# Stepwise mutation of a minibinder against a response regulator receiver domain

The target is a response regulator receiver domain-containing protein from Hyphomicrobiales.

Target sequence: MPIAVLVVEDEALVRFDIADYLAENGFEVHEAASADQALKILEAVPEIRLLFTDIDMPGSMDGLKLSAAVRERWPPVRIIVTSGNRIAATADLPPGSLFVAKPYVPADIARSMQGLLTGGAV

Starting binder sequence: PLTRREVRALLRDYLRLRVRFERRIREKAREEGLPPEAVMDPHDRDTYRELEEFKAFIERALAAAA

Here is the predicted structure of the unmutated complex.
């Protein structure tokens, strides 16, 4: 069975880049353009095992707030956070979250997802 | 028409160039104590325009690959 992941990114081209790569590489990919949409998808799709979210999203709920909500409401879901601003990201990450600086390479994201699911130690 | 893989390759080039440009402008803005739009010289504005044109090309290529 393919691993279900949720990609949260407000820029359509950026979202396409990572989502299309992950789908080509065997993941079941769900996409959201906002934190609010992401929460609705998580409620509807309990099979989701990983969240990949951009914290640079504008609006009332950013990716950090989304990450915190997901950690609280769906503790088994593993979280990867990306940002172009490393300084702002480091202080507020939920425990156990992985941070990836922009620009990222989609293959590295896929590898991180596999590692998070197989052992936690890697 | 370009394949989805070829579109993704172009998109990675665009994103890399955009990040480099945005980082340079952000540094300049910080050094001058001004907002980013205020520190862009004519060369910077040309680069921005070129990046927007590249983005538009990629958007068209993606639509054609669908």
């Amino acid at each position: 069975m393919p691993i279900a992941v949720l990609v949260v990114e407000d820029e359509a081209l950026v979202r396409f880049d990572i989502a299309d790569y992950l789908a080509e590489n065997g993941f079941e990919v769900h996409e959201a353009a906002s934190a609010d949409q992401a929460l609705k998808i998580l409620e509807a799709v309990p099979e989701i095992r990983l969240l990949f979210t951009d914290i640079d999203m504008p609006g009332s709920m950013d990716g950090l707030k989304l990450s915190a909500a997901v950690r609280e409401r769906w503790p088994p879901v593993r979280i990867i956070v990306t940002s172009g601003n490393r300084i702002a990201a480091t202080a507020d990450l939920p425990p156990g979250s992985l941070f990836v600086a922009k620009p990222y390479v989609p293959a590295d994201i896929a590898r991180s997802m596999q590692g998070l699911l197989t052992g936690g130690a890697v | 028409p370009l394949t989805r893989r070829e579109v993704r390759a172009l998109l990675r080039d665009y994103l890399r160039l955009r990040v480099r440009f945005e980082r340079r402008i952000r540094e300049k803005a910080r050094e001058e104590g001004l907002p980013p739009e205020a520190v862009m010289d004519p060369h910077d504005r040309d680069t921005y325009r070129e990046l927007e044109e590249f983005k538009a090309f990629i958007e068209r290529a993606l639509a054609a690959a669908a």

All structures and effects on binding are computed, and none has been tested by experiment.

## The acidic patch and neighboring hydrophobic residues

Step 1. With R8F+R18N+R26K, the binder is predicted to grip the target worse than its parent, the starting design. On the parent's first helix, Arg8 lies against target Phe16, Asp17 and Tyr21 and forms salt bridges with target Asp20 and Glu24. Binder Arg18 pairs with target Glu11, while binder Arg26 only grazes target Gly84. Neither phenylalanine nor asparagine supplies a positive charge, a plausible cause of the decline, although the variant cannot be placed reliably on the target. The parent is kept.

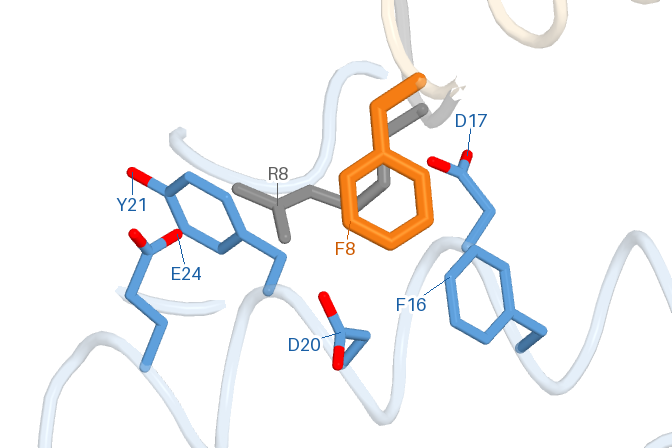
R8F, overlaid on the parent's pose, near target Phe16, Asp17, Asp20, Tyr21 and Glu24, with the old side chain gray, the new one orange and target residues blue. Dashes in these pictures mark polar contacts in a single prediction; a bond that most other predictions lack is treated as absent in the text.

Step 2. As long as R5N+E59W is included, the binder is expected to underperform the parent. Binder Arg5 normally pairs with target Glu24, and Glu59, on the binder's second helix, rests against target Leu13. The variant has no dependable binding geometry, so the lost charge and the added bulk of tryptophan both remain possible causes. Neither mutation is retained.

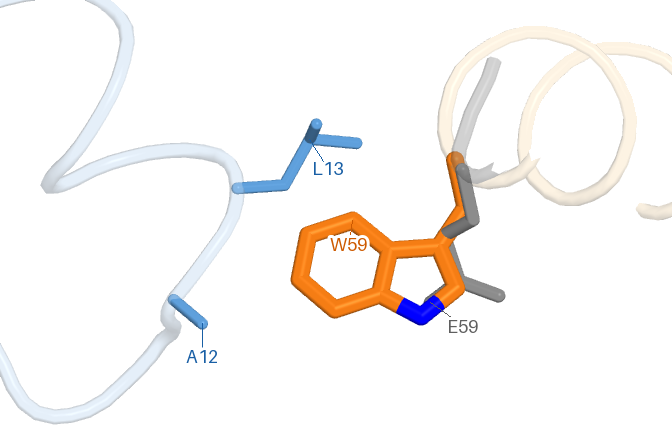
E59W beside target Ala12 and Leu13.

Step 3. Modeling suggests that, upon R5Q+R8A+E59D, the binder loses much of its affinity. The arginines facing target Asp20 and Glu24 from positions 5 and 8 become neutral, and the side chain beside target Leu13 is shortened. The modeled complex is uncertain, but poorer charge complementarity is a reasonable inference. The set is discarded.

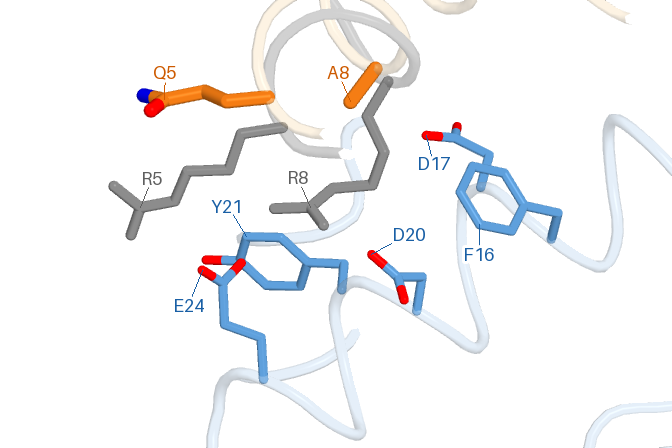
R8A and R5Q, overlaid on the parent's pose, with target Phe16, Asp17, Asp20, Tyr21 and Glu24.

Step 4. With L11H+R18D, the predicted grip is far weaker, and the parent stands. Binder Leu11 contacts target Leu13 and Asp17, and histidine would put a more polar ring there. Aspartate at position 18 reverses the charge facing target Glu11, which may turn attraction into repulsion. No trustworthy pose is available to distinguish these effects.

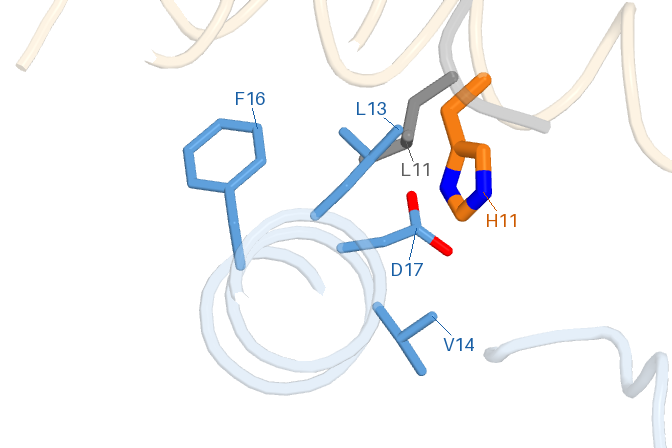
L11H among target Leu13, Val14, Phe16 and Asp17.

Step 5. A binder carrying R5Y+R23Q+R26L is expected to fall behind the parent. Tyrosine cannot reproduce the salt bridge from binder Arg5 to target Glu24. Farther along the helix, binder Arg23 only brushes target Lys102 and Pro103, and binder Arg26 is similarly peripheral. Removing so much positive charge may weaken attraction to an acidic site, but the variant's placement is unresolved. It is not carried forward.

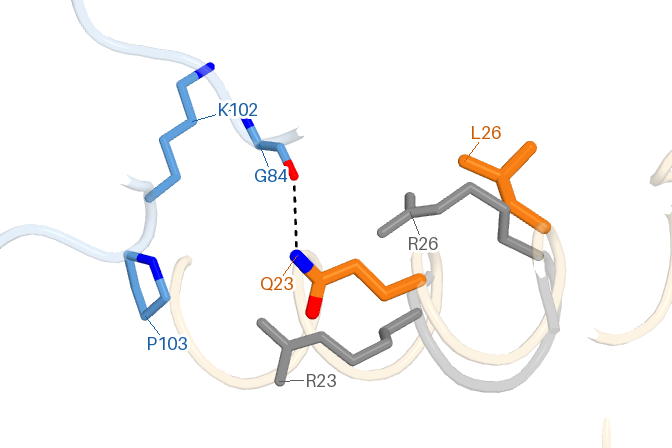
R23Q and R26L near target Gly84, Lys102 and Pro103.

Step 6. Upon T3S+R5E+L62A, modeled affinity drops sharply. Binder Thr3, in the N-terminal loop, has no lasting target contact. The other mutations look more consequential: glutamate brings a like charge toward target Glu24, and alanine removes most of the second-helix leucine that meets target Phe16. The model settles on no clear arrangement, and the parent is unchanged.

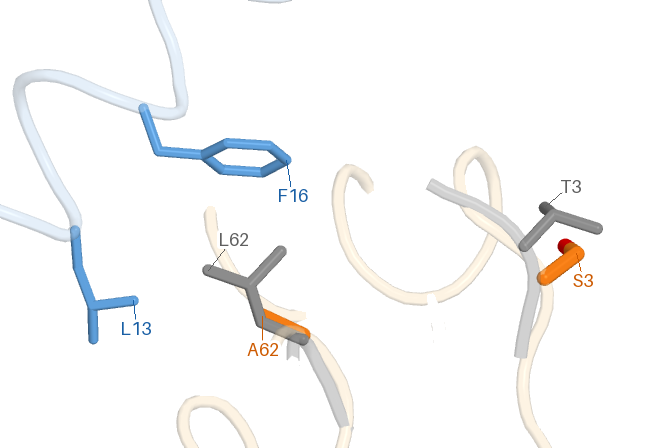
L62A and T3S, overlaid on the parent's pose, with target Leu13 and Phe16.

Step 7. With R12H+E59L, the binder is predicted to hold the target less well. Binder Arg12 forms a salt bridge with target Asp17 and touches target Pro106. Histidine is shorter and mostly uncharged, so it probably cannot maintain that pairing. Leucine at position 59 might suit target Leu13, but any benefit is hidden in this combination, whose pose is uncertain. Both mutations are dropped.

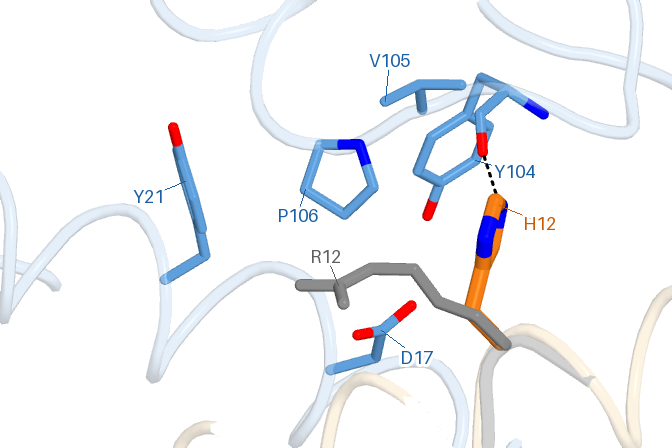
R12H with target Asp17, Tyr21, Tyr104, Val105 and Pro106.

Step 8. As long as R4Q+R5H+R26L is present, the binder is expected to trail the parent. Binder Arg4 lies along target Phe16 while pairing with target Asp20, a combination suited to a long side chain with a charged tip. Losing both this charge and that of binder Arg5 plausibly loosens that end of the helix, though no reliable complex emerges. The parent is retained.

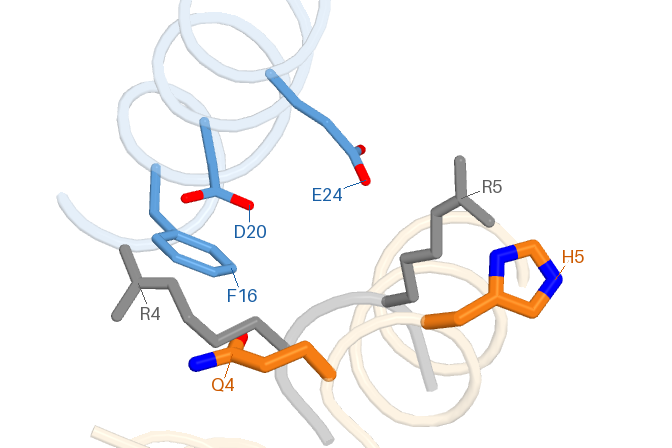
R4Q and R5H, overlaid on the parent's pose, near target Phe16, Asp20 and Glu24.

## The groove between the binder helices and its charged rim

Step 9. Modeling suggests that, upon R8A+L15A+L62V, the binder suffers a large loss of affinity. Each mutation shortens an interface side chain: binder Arg8 at target Asp20 and Glu24, binder Leu15 at target Val14, and binder Leu62 at target Phe16. Charge pairing and hydrophobic burial probably both suffer, although the new contacts cannot be assigned. The variant is set aside.

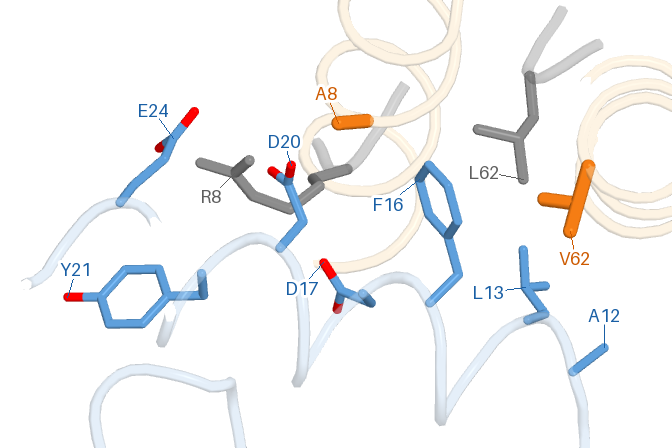
R8A and L62V with target Ala12, Leu13, Phe16, Asp17, Asp20, Tyr21 and Glu24.

Step 10. With R4Y+V7F+I58R, the computed grip weakens. Tyrosine removes the charge that pairs with target Asp20, and phenylalanine enlarges binder Val7, which only just reaches target Phe16. Arginine replaces binder Ile58 against target Leu13, where burying a charge is likely to be costly. The pose is too uncertain to favor one explanation, and the parent remains.

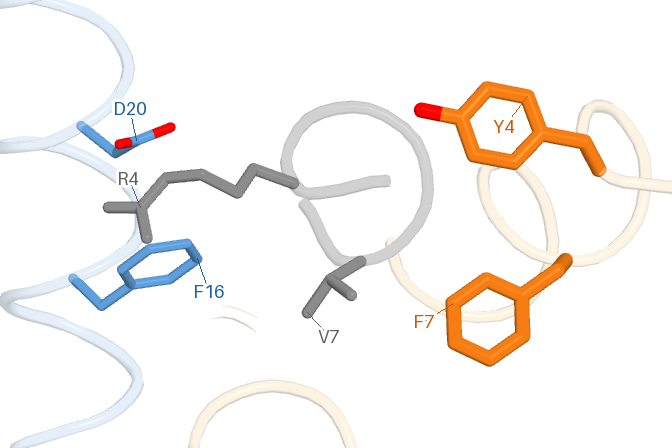
R4Y and V7F, overlaid on the parent's pose, beside target Phe16 and Asp20.

Step 11. As long as R8K+E31A+E32Q is included, the binder is expected to track the parent closely. Binder Lys8 preserves the salt bridges to target Asp20 and Glu24 and the contact with target Phe16, but no longer lies against target Asp17 or Tyr21. Binder positions 31 and 32 make no steady contact before or after.

Elsewhere, binder Leu11 gains target Phe16 and binder Leu15 gains target Asp17, while binder Arg4 leaves Phe16 and binder Arg5 loses its salt bridge to target Glu24. Lysine thus appears to be an adequate substitute for arginine, but the variant is not adopted.

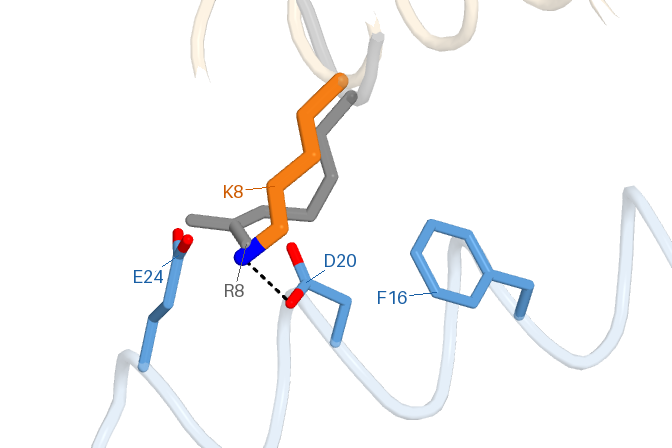
R8K, with the parent overlaid on the new pose, near target Phe16, Asp20 and Glu24.

Step 12. Upon R8N+R26Q, the modeled binder loses a great deal of affinity and has no well-defined pose. Asparagine is short and neutral, so it cannot form salt bridges with target Asp20 and Glu24 as arginine and lysine do. Since binder Arg26 scarcely reaches the target, position 8 is the likelier cause, though it is not tested alone. The parent is kept.

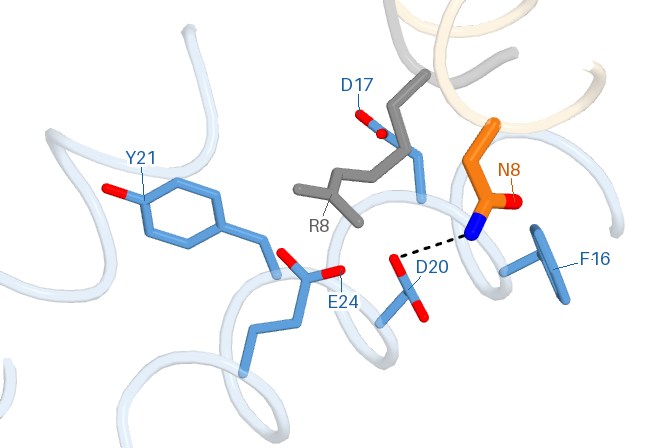
R8N facing target Phe16, Asp17, Asp20, Tyr21 and Glu24.

Step 13. With R4A+L15Y, the binder is predicted to grip far less well. Alanine lacks both the reach and the charge with which binder Arg4 engages target Phe16 and Asp20. Tyrosine may also be too large for the space binder Leu15 occupies against target Val14. Without a credible pose these remain inferences, and neither mutation is kept.

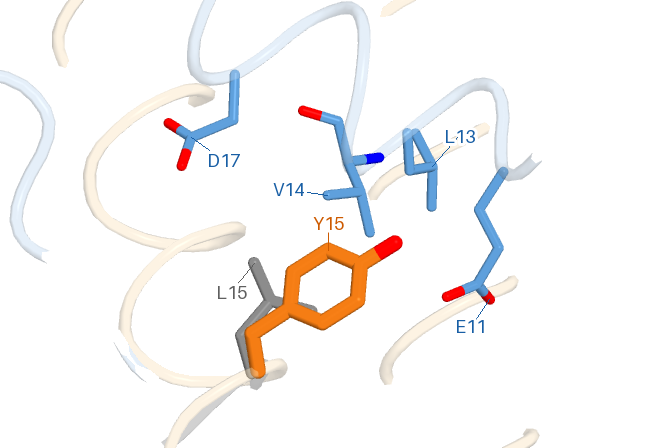
L15Y, overlaid on the parent's pose, with target Glu11, Leu13, Val14 and Asp17.

## Contacts around target Leu13, Phe16 and Asp17

Step 14. A binder carrying P1S+R8K+L11T is expected to outbind the parent by a wide margin. Binder position 1 has no steady target contact as either residue, and binder Lys8 again pairs with target Asp20 and Glu24. Where binder Leu11 touched target Leu13 and Asp17, the smaller, beta-branched threonine touches Leu13 and Phe16. Binder Val7, Tyr14 and Leu15 now settle against target Phe16, Leu13 and Asp17, respectively. Binder Arg5 gives up its salt bridge, and binder Lys55 draws back from target Leu13.

Because R8K also appears in the neutral step 11, L11T is an attractive explanation: a compact side chain may let its neighbors fit more closely. No variant isolates it, however. All three mutations pass into the new parent.

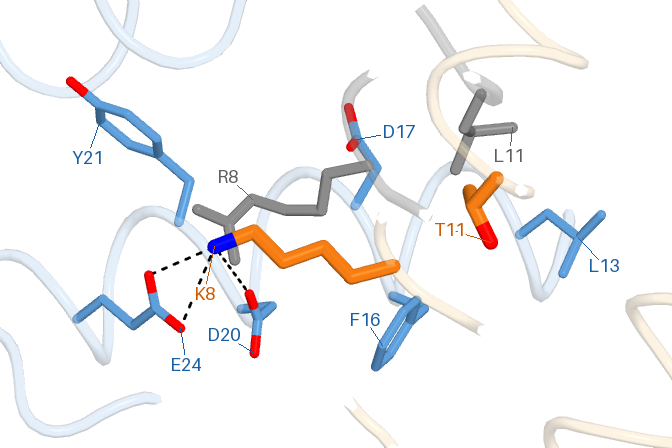
R8K and L11T with target Leu13, Phe16, Asp17, Asp20, Tyr21 and Glu24.

Step 15. Modeling suggests that, upon T11W+I58Y, affinity falls far below that of the new parent. Binder Thr11 and Ile58 approach target Leu13 from different helices, and both become large aromatic residues. Crowding around that leucine would account for the result, although the variant cannot be positioned with confidence. It is discarded.

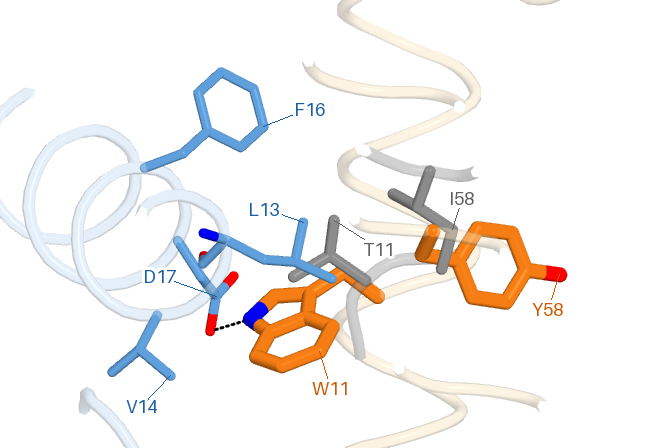
T11W and I58Y around target Leu13, Val14, Phe16 and Asp17.

Step 16. With V7A+R12A, the predicted grip is much poorer. Binder Ala7 still touches target Phe16, but offers less nonpolar surface than valine. Binder Ala12 loses the salt bridge to target Asp17 and makes no steady contact in its place, and binder Arg4 slips off Phe16. Together with step 7, this suggests that Asp17 benefits from a cationic partner, though thinner coverage of Phe16 may contribute. The parent stands.

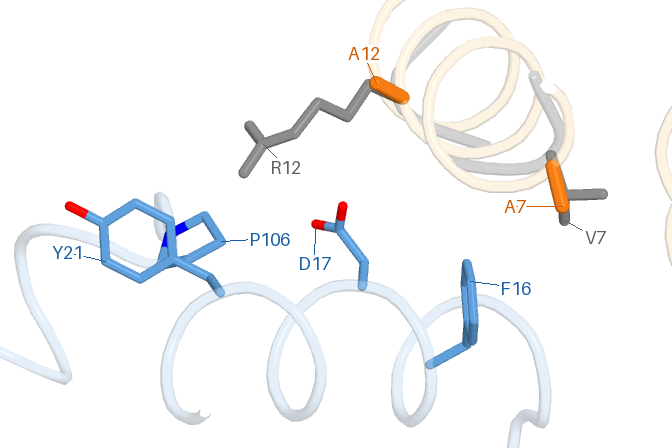
V7A and R12A with target Phe16, Asp17, Tyr21 and Pro106.

Step 17. As long as R4I+T11W+K55Y is included, the binder is expected to underperform the parent severely. Isoleucine cannot pair with target Asp20, and tyrosine adds a ring where binder Lys55 only skims target Glu11 and Leu13. Tryptophan again replaces the threonine beside target Leu13 and Phe16, consistent with limited room there. The pose is undetermined and the causes cannot be separated; none of the mutations is retained.

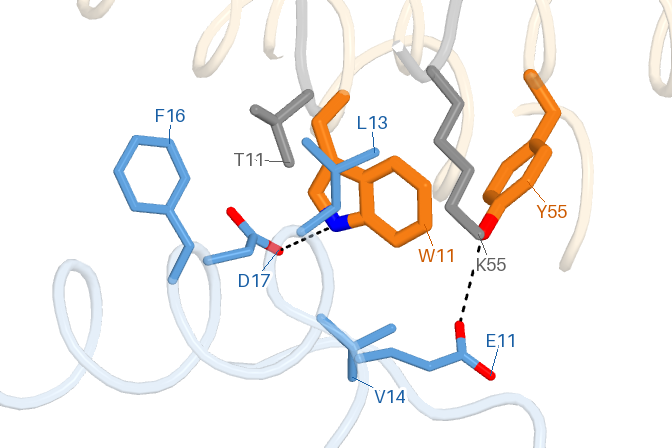
T11W and K55Y near target Glu11, Leu13, Val14, Phe16 and Asp17.

## The binder's second helix

Step 18. Modeling suggests that, upon I58L+A65L, the binder gains affinity. Binder Leu58 keeps the contact that isoleucine made with target Leu13, while position 65 has no steady target contact before or after. Binder Leu62, already against target Phe16, now also meets target Ala12 and Leu13. Leucine branches differently from isoleucine and favors helices more, which may help this segment seat itself, but a contribution from A65L cannot be excluded. The variant becomes the parent.

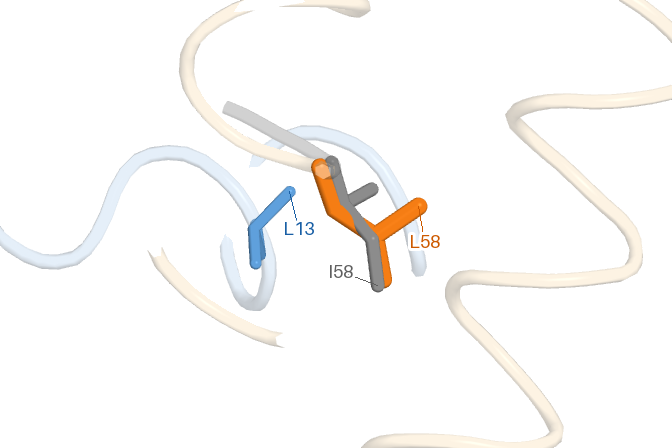
I58L beside target Leu13.

Step 19. With H43E+D44E, the binder is predicted to grip the target about as well as the parent. Both positions lie on the binder's second helix and make no persistent target contact in either form, which probably explains why the added negative charge matters little. The mutations are not carried forward.

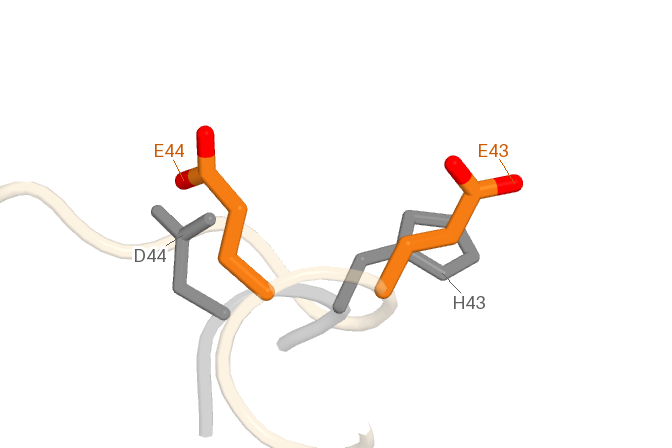
H43E and D44E, with no target residue close enough to be drawn.

## The complete interface

The best design is that of step 18. It carries P1S+R8K+L11T+I58L+A65L, has a confidently modeled interface and is predicted to bind far better than the starting design.

Final binder sequence: SLTRREVKALTRDYLRLRVRFERRIREKAREEGLPPEAVMDPHDRDTYRELEEFKAFLERALAALA

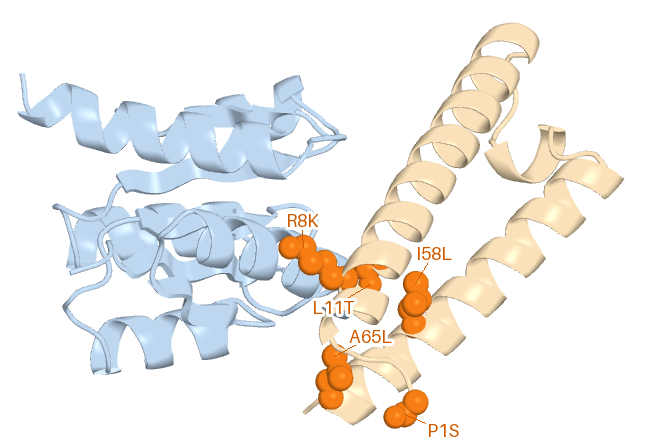
The whole final complex, with the target pale blue, the binder pale orange and side chains that differ from the start as orange spheres.

The predictions favor long, positively charged side chains opposite the target's acidic residues. Binder Arg4 pairs with target Asp20, binder Lys8 with target Asp20 and Glu24, binder Arg12 with target Asp17, and binder Arg18 with target Glu11. Position 8 accepts lysine or arginine, whereas every variant with a neutral residue there fares worse. The salt bridge from binder Arg5 appears dispensable, although all combinations that replace this arginine also decline.

Around the target's hydrophobic residues, the predictions favor a close fit over added bulk. Binder Val7 and a compact Thr11 meet target Phe16. Binder Thr11, Tyr14, Leu58 and Glu59 surround target Leu13, and binder Leu62 spans target Ala12, Leu13 and Phe16. Aliphatic side chains at binder positions 15 and 19 cover target Val14 and Pro103, respectively.

Since all mutations are made in groups, preferences at single positions are inferences. Within that limit, the predictions favor designs that avoid neutralizing or reversing the interface's positive charges, placing large rings at binder positions 11, 15 or 58, burying a charge at position 58, or trimming binder Val7, Leu15 or Leu62.